Q: How does an antibody grip a surface where charged side chains, greasy patches and exposed backbone lie side by side? That is the problem at this site on a putative lipoprotein from Enterobacterales.

The target, possibly one domain of the protein, is: MKTRFLLMPALFGVALLAGCTSDYVMATKDGQMILTDGKPEIDKTTGLIRYTDERGNERQINGNDVSQIIER

The starting antibody Fv is: VH: QVQLVQSGAEVKKPGSSVKVSCKASGGSSRYQDASWVRQAPGQGLEYLGWIFIEIDQTKYNEKFKGRVTITADKSTSTAYMELSSLRSEDTAVYYCARDELYNFIFNGFAYWGQGTMVTVSS VL: DVVMTQSPLSLPVTLGQPASISCRSSQSLLHSNGITYLYWFQQRPGQSPRRLIYKVSNRSSGVPDRFSGSGSGTDFTLKISRVEAEDVGVYYCMQSVQEPLTFGQGTKLEIK

Predicted complex (target, then binder):
């Protein structure tokens, strides 16, 4: 079996798995959709939600402004 | 209208594990959280940890870290608490509790399950 | 851990008389966001705990207005203006300003 041919199937399989990473959509109460890079984190005490936006910036949103969090 | 129903009483030997379930009914499944609190006979309340179910985010009381595992199944609105390496001092009623099911703001254990007695007997 | 200390631990009261329960924390429960994270729970004999008061002074739905909470910083009070027979039970304060969440030892309210 040739090494280059074997690597092509494995690389393709890895790419498919990478496409299933845990990113989220946060729907706001005023109707906006916020896409996250990775899992948001909720401060239980305050209800503040920390997240990484699509551009890689760290953001915070008040959980009271969020109606739903959905894994995508 | 929200009801929290826990699994039945258990008798366990030292060194074993117990897993208690807590199923929510009659409310929204959105923004669900679950906390676990125990009460030894004739004693006060002791917090074990919590989970925010939608994103599987957990926090544990450091006293129990390494022995307690809190999990959930969003599709059945059920939270679980597993306590391993049981000792006689783990004999207690174990409660699940949840905050308001409609927001992310913690307002302190608004809903409580009926409790699950776990007896650890040597 | 934030230590929560209640007094008295046992509180016999005559029906119709007021009752007052103190809770003291080992550090301030005032968060930098201006909110104080102090709660009161009631546990009637043989029942699960029930939230009475959240964030110092907010009564939970269905809690009679004879229950009131007050305080700030490290000192908090639960008051019952006129004790009724159904008020028998154990009362717990709790803080959520810092993990782990911690409770007071409980105050057992009994009718004389």
């Amino acid at each position: 079996m040739k090494t280059r041919f074997l690597l092509m199937p494995a690389l393709f399989g890895v790419a498919l798995l990478a496409g299933c990473t845990s990113d989220y959509v946060m729907a706001t109460k005023d109707g906006q959709m916020i896409l996250t890079d990775g899992k948001p984190e909720i401060d239980k005490t305050t209800g503040l939600i920390r997240y990484t936006d699509e551009r890689g910036n760290e953001r915070q949103i008040n959980g009271n402004d969020v109606s739903q969090i959905i894994e995508r | 209208q929200v009801q929290l129903v826990q699994s039945g009483a258990e008798v366990k030997k030292p060194g074993s594990s117990v897993k208690v379930s807590c199923k929510a009914s009659g409310g929204s499944s959105r923004y669900q959280d679950a906390s676990w609190v125990r009460q030894a006979p004739g004693q006060g309340l002791e917090y074990l940890g919590w989970i925010f179910i939608e994103i599987d985010q957990t926090k544990y009381n450091e006293k129990f870290k390494g022995r307690v595992t809190i999990t959930a199944d969003k599709s059945t609105s059920t939270a679980y608490m597993e306590l391993s390496s049981l000792r006689s001092e783990d004999t207690a009623v174990y409660y699940c509790a949840r905050d308001e099911l409609y927001n992310f703001i913690f307002n302190g254990f608004a809903y409580w399950g009926q409790g699950t007695m776990v007896t650890v007997s040597s | 851990d934030v230590v929560m200390t209640q007094s008295p631990l046992s509180l016999p009261v005559t029906l119709g008389q007021p009752a007052s329960i103190s809770c003291r924390s080992s550090q301030s429960l005032l968060h930098s966001n201006g909110i104080t994270y102090l709660y009161w729970f009631q546990q009637r004999p043989g029942q699960s705990p029930r939230r009475l008061i959240y964030k110092v002074s907010n009564r939970s739905s269905g809690v009679p207005d004879r229950f009131s909470g007050s305080g700030s910083g490290t000192d908090f009070t639960l008051k019952i203006s006129r004790v009724e027979a159904e008020d028998v039970g154990v009362y717990y304060c709790m803080q959520s300003v810092q993990e782990p969440l911690t409770f007071g030892q409980g105050t057992k309210l009994e009718i004389k």

A: It has to repay the cost of stripping water from polar groups while covering the nonpolar ones. Every structure and outcome here is computed, and none is measured. H: and L: mark the binder's heavy and light chains, and unprefixed residues are the target's. Numbering runs sequentially along each chain, not by an antibody scheme.

Q: Is the variant with H:Q57->E, L:S32->E and L:Y37->L a weaker or stronger partner for the target?

A: Weaker, by prediction, so the starting design remains the baseline. H:Q57 in CDR-H2 hydrogen-bonds to the I42 backbone and lies against E41. In CDR-L1, L:Y37 meets T45, while L:S32 has no lasting partner. The variant cannot be placed reliably. A glutamate beside E41 might be repelled, but no single substitution can be blamed.

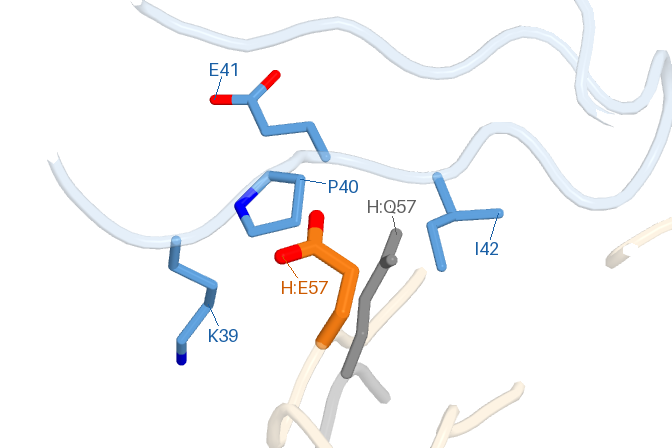
H:Q57->E near target K39, P40, E41 and I42, with the old side chain gray, the new one orange and target residues blue. Only one of the repeated predictions is pictured each time, with dashes for its possible hydrogen bonds; only those that persist from model to model count as bonds in the text.

Q: True or false: compared with the baseline, H:W50->R changes binding very little.

A: False; predicted binding deteriorates sharply. The tryptophan, in CDR-H2, rests against K44, and with arginine no dependable binding arrangement emerges. An aromatic face suits a lysine, whereas another positive charge probably repels it.

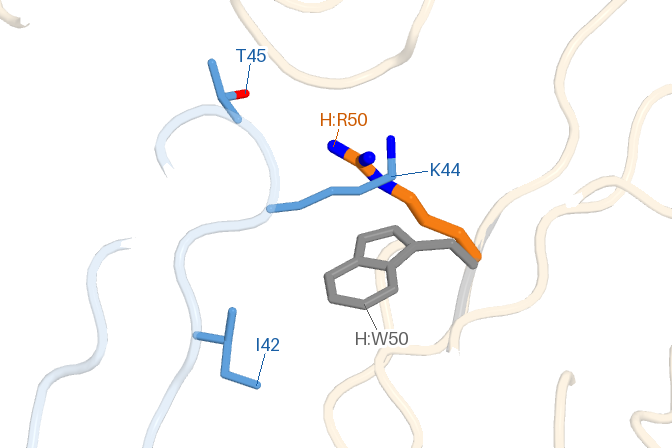
H:W50->R, overlaid on the earlier design's pose, with target I42, K44 and T45.

Q: Might the variant with H:I55->L and L:L101->D be expected to bind more poorly?

A: No; it is expected to bind better, and becomes the baseline. In CDR-L3, L:D101 replaces a nonpolar contact with a salt bridge to K44. L:E99 also pairs with that lysine, and framework residue H:Y47 reaches it. In CDR-H2, H:L55 keeps Y24, P40 and its backbone hydrogen bond to K39, but loses I42. Charge pairing plausibly drives the gain, though the substitutions arrive together.

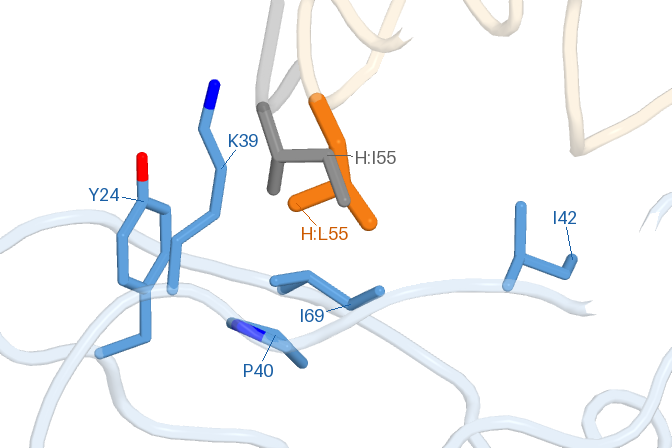
H:I55->L with target Y24, K39, P40, I42 and I69.

Q: Do H:Y31->W and H:Q57->H make a weaker or stronger partner?

A: Apparently neither, as modelled, so the baseline stays. In CDR-H1, tryptophan trades tyrosine's hydrogen bond to the V66 backbone for broader contact from V66 to I69. Histidine preserves glutamine's contacts, including the hydrogen bond to the I42 backbone, which may explain why it is tolerated.

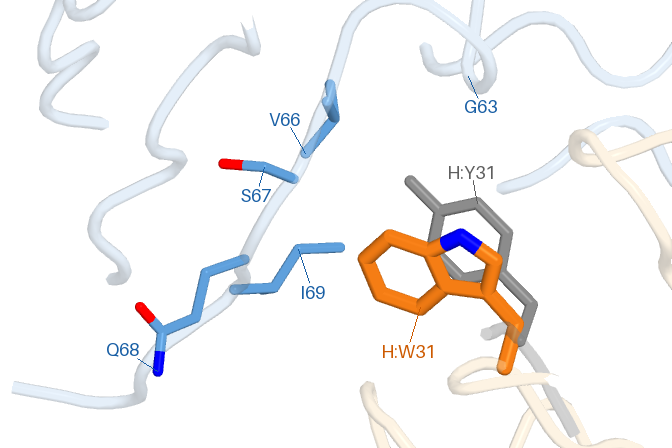
H:Y31->W with target G63, V66, S67, Q68 and I69.

Q: True or false: H:R30->I, H:L55->I and L:Y37->L together change binding very little.

A: False; computed binding deteriorates. Isoleucine at H:30, in CDR-H1, loses the hydrogen bond to the S67 backbone and finds no steady partner. H:I55 retains leucine's contacts, and L:L37 still meets T45. The binder also shifts on the target, making the cause hard to locate.

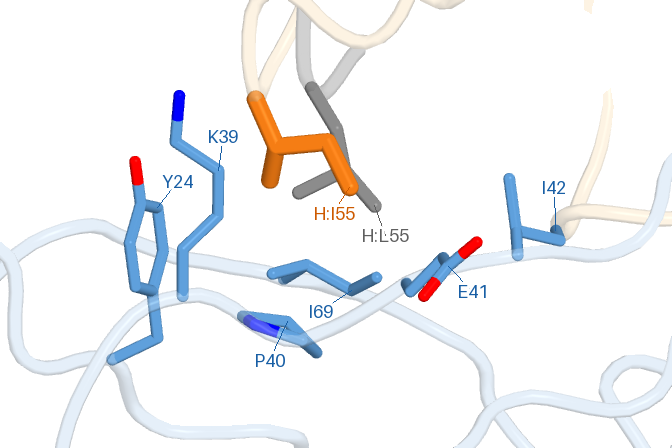
H:L55->I with target Y24, K39, P40, E41, I42 and I69.

Q: Might H:Y31->W, H:F104->N and H:F106->M be expected to weaken binding?

A: No; better binding is predicted, and all three join the baseline. H:W31 lies along V66, S67 and I69, giving up tyrosine's hydrogen bond. In CDR-H3, H:F104 has no steady contact in the outgoing baseline, while asparagine grazes the polar T46, N62 and N64. H:M106 brushes K44 and T45, as phenylalanine does, and also G47. Meanwhile K44 gains a hydrogen bond from H:Y47 and contact with H:K59. The combination may let the binder settle more closely around that lysine.

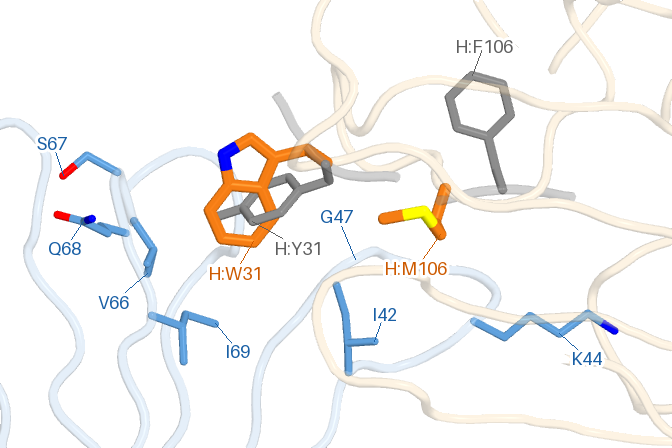
H:Y31->W and H:F106->M with target I42, K44, G47, V66, S67, Q68 and I69.

Q: Is the variant with L:Y37->R and L:E99->D a weaker or stronger partner?

A: Much weaker, the prediction suggests. Arginine still touches T45, but L:D99 in CDR-L3 loses the salt bridge and only skims K44. Aspartate, one carbon shorter than glutamate, may lack the reach. L:H31 also loses T46, and L:S96 its backbone hydrogen bond to T45, so either substitution could contribute.

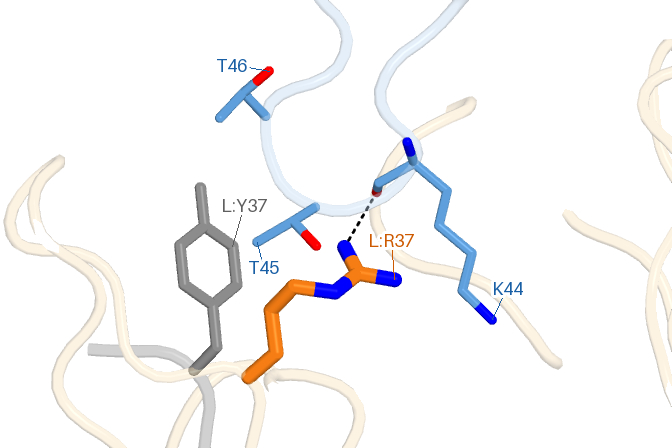
L:Y37->R with target K44, T45 and T46.

Q: True or false: H:F52->V, H:Q57->M and L:D101->Y leave binding much as it is.

A: False; modelled binding falls steeply. Valine in CDR-H2 still meets I42, but methionine cannot supply glutamine's hydrogen bond to the I42 backbone. L:Y101 exchanges the K44 salt bridge for a hydrogen bond to T45, and H:Y47 and H:K59 release K44. A new salt bridge from H:D33 to K44 apparently cannot compensate.

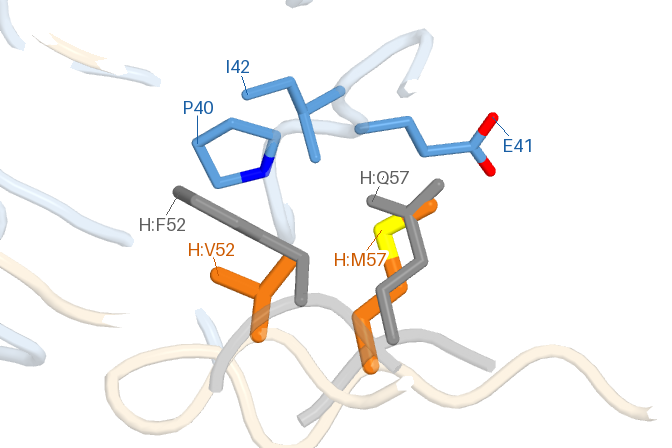
H:Q57->M and H:F52->V with target P40, E41 and I42.

Q: Might the variant with H:R30->F and H:D56->A bind more poorly?

A: No; predicted binding is similar, and the baseline stands. Phenylalanine leans on V66 and S67 in place of arginine's contact with Q68. Alanine in CDR-H2 removes only a glancing contact with K39. Neither original charge seems essential.

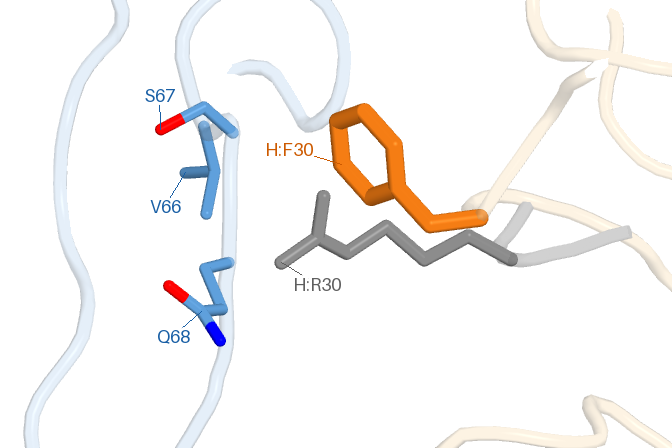
H:R30->F with target V66, S67 and Q68.

Q: Do H:W50->E, H:I105->Q and H:M106->T give a weaker or stronger partner?

A: Far weaker, by computation. In the baseline, H:W50 sits against K44, while H:I105 and H:M106 lightly touch the stretch from K44 to G47. The variant's placement is too uncertain to describe contacts. Losing the ring is a plausible cause, even with an acid in its place, but the CDR-H3 substitutions may share responsibility.

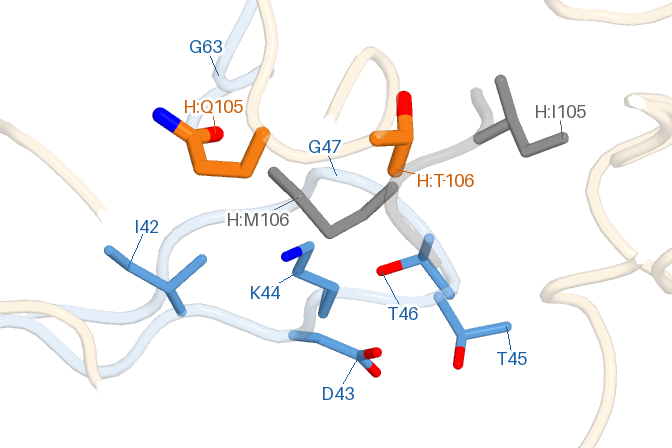
H:M106->T and H:I105->Q with target I42, D43, K44, T45, T46, G47 and G63.

Q: True or false: L:Y37->H changes binding very little.

A: True, as predicted, and it is not carried forward. Histidine keeps the T45 contact, which L:H31 now shares, so a smaller ring seems sufficient. H:W31 comes away from V66, S67 and I69 without evident net cost.

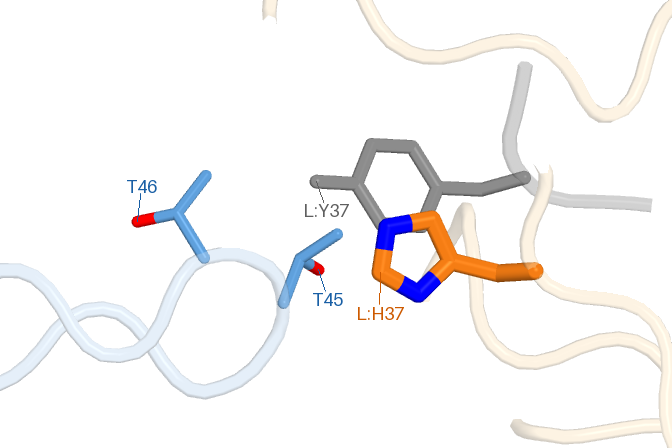
L:Y37->H with target T45 and T46.

Q: Might the H:W50->L variant be expected to bind more poorly?

A: Yes, far poorer binding is expected. Leucine still touches K44, and H:F52 joins it, but the lysine loses its hydrogen bond with H:Y47 and its contact with H:K59. Being nonpolar is apparently insufficient. The broad indole may both attract the cation and hold it among its other partners.

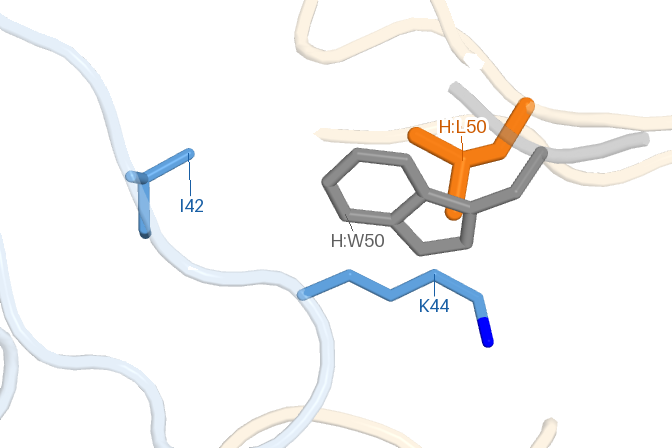
H:W50->L with target I42 and K44.

Q: Is the H:E54->D variant a weaker or stronger partner?

A: Stronger, it appears from the prediction, and it becomes the baseline. This CDR-H2 glutamate scarcely reaches I69, whereas aspartate rests against it. H:M106 gains I42, while H:W31 leaves V66, S67 and I69. Since the charge is unchanged, the shorter side chain may simply fit better, though these contacts do not fully explain the gain.

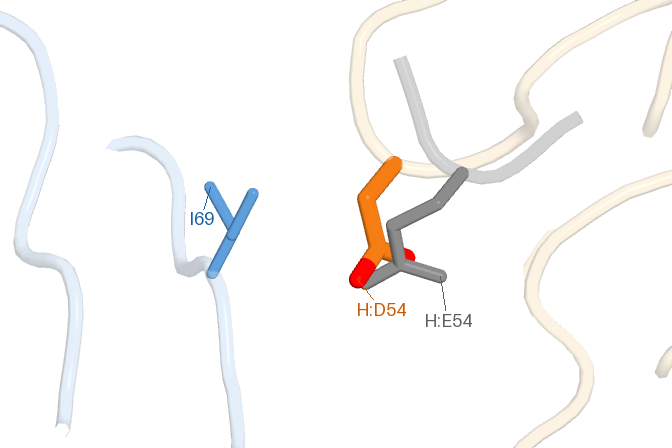
H:E54->D with target I69.

Q: True or false: compared with that baseline, L:D101->R makes little difference.

A: False; predicted binding deteriorates greatly. The salt bridge to K44 gives way to a positive charge close beside the lysine, and H:M106 loses I42 and K44. As a lone substitution, this supports the inference that charge matters at L:101, although arginine's bulk may also hurt.

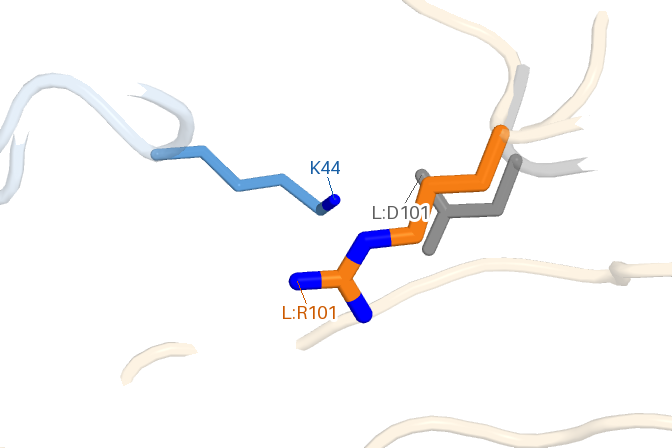
L:D101->R with target K44.

Q: Might H:L55->I, H:M106->F and L:Y37->L together weaken binding?

A: Yes, much poorer binding is expected. H:I55 and L:L37 keep their predecessors' partners. Phenylalanine meets only K44, where methionine spans I42, K44 and G47, and H:N107 loses K44. A flexible chain may follow this surface better than a rigid ring, but its effect is not isolated.

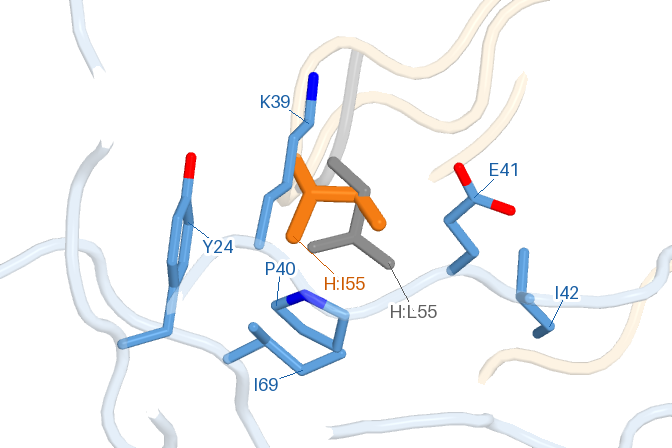
H:L55->I with target Y24, K39, P40, E41, I42 and I69.

Q: Is the variant with H:L55->I, H:Q57->F and L:E99->D weaker or stronger?

A: Far weaker, as modelled, with no trustworthy placement on the target. Phenylalanine cannot make glutamine's hydrogen bond to I42, aspartate shortens an acid paired with K44, and isoleucine alters the branching beside Y24 and P40. Any of these could contribute.

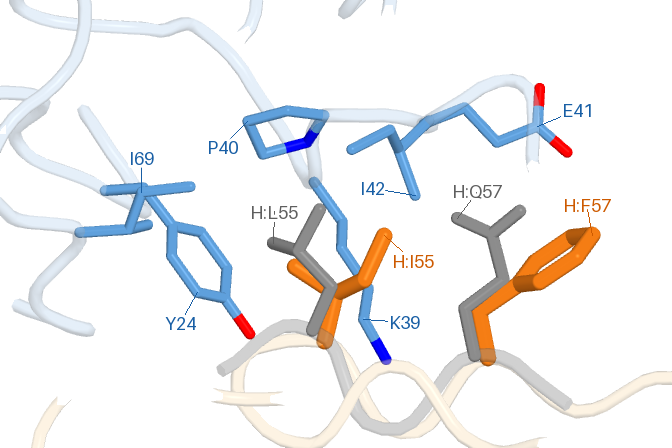
H:L55->I and H:Q57->F, overlaid on the earlier design's pose, with target Y24, K39, P40, E41, I42 and I69.

Q: True or false: H:W50->E, H:L55->S and H:D56->E change binding very little.

A: False; computed binding drops heavily, and the complex has no well-defined arrangement. The variant removes the ring beside K44 and the leucine covering Y24, P40 and I69, and lengthens an acid that only brushes K39. Losing so much nonpolar surface from CDR-H2 is a likely reason.

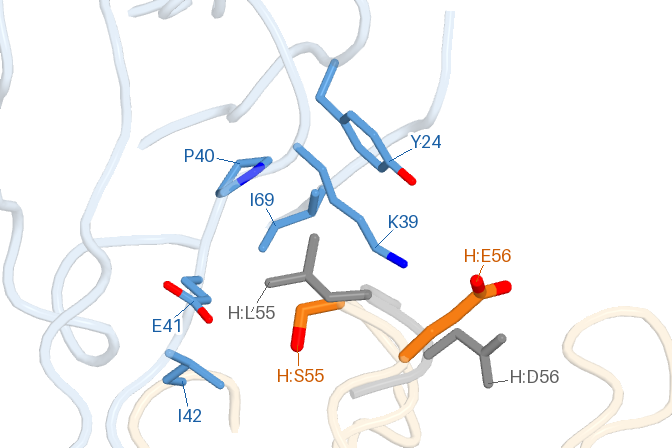
H:L55->S and H:D56->E, overlaid on the earlier design's pose, with target Y24, K39, P40, E41, I42 and I69.

Q: Might the H:R30->S variant be expected to bind more poorly?

A: No; similar binding is expected, so the baseline holds. Serine loses Q68 but keeps the hydrogen bond to the S67 backbone, and H:W31 picks up I49, G63 and V66. Arginine's length and charge seem dispensable here.

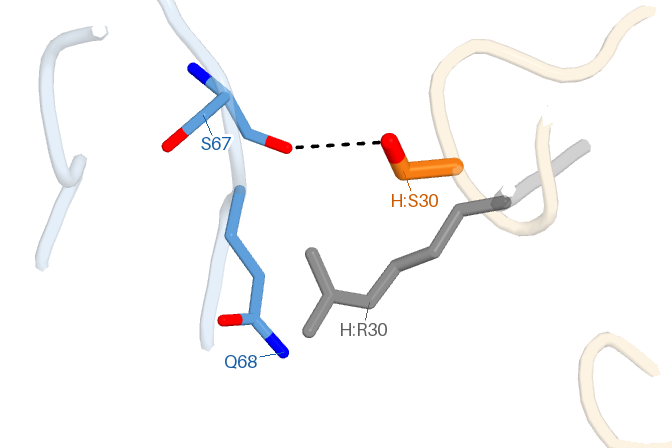
H:R30->S with target S67 and Q68.

Q: Which design comes out best overall?

A: The one carrying H:Y31->W, H:E54->D, H:I55->L, H:F104->N, H:F106->M and L:L101->D. It is predicted to bind far better than the start, with a confidently modelled interface.

Its sequence is: VH: QVQLVQSGAEVKKPGSSVKVSCKASGGSSRWQDASWVRQAPGQGLEYLGWIFIDLDQTKYNEKFKGRVTITADKSTSTAYMELSSLRSEDTAVYYCARDELYNNIMNGFAYWGQGTMVTVSS VL: DVVMTQSPLSLPVTLGQPASISCRSSQSLLHSNGITYLYWFQQRPGQSPRRLIYKVSNRSSGVPDRFSGSGSGTDFTLKISRVEAEDVGVYYCMQSVQEPDTFGQGTKLEIK

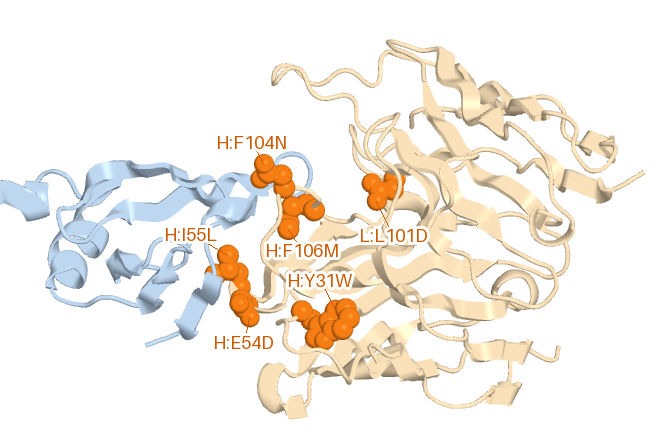
The whole final complex, with the target pale blue, the binder pale orange and side chains that differ from the start as orange spheres.

Q: What does this target want from a binder?

A: The predictions chiefly favor an aromatic and acidic pocket for K44: tryptophan at H:50, aspartate at L:101 and glutamate at L:99, supported by a hydrogen bond from H:Y47. Leucine or arginine at H:50, or arginine at L:101, is each enough for a large predicted loss.

Around that pocket, they favor the shorter acid at H:54 beside I69, and nonpolar cover for Y24, P40, I42 and I69, shared among H:F52, H:L55 and H:M106. They also favor a hydrogen-bonding side chain at H:57, glutamine or histidine, facing the I42 backbone, and tyrosine or histidine at L:37 against T45. H:30 is more permissive, accepting serine and, alongside H:A56, phenylalanine.

They lean against shortening L:E99, making H:57 nonpolar or acidic, returning H:55 to isoleucine, and placing leucine or arginine at L:37. Those cautions, like the preferences at H:52 and H:106, are less certain because they rest on variants with several substitutions.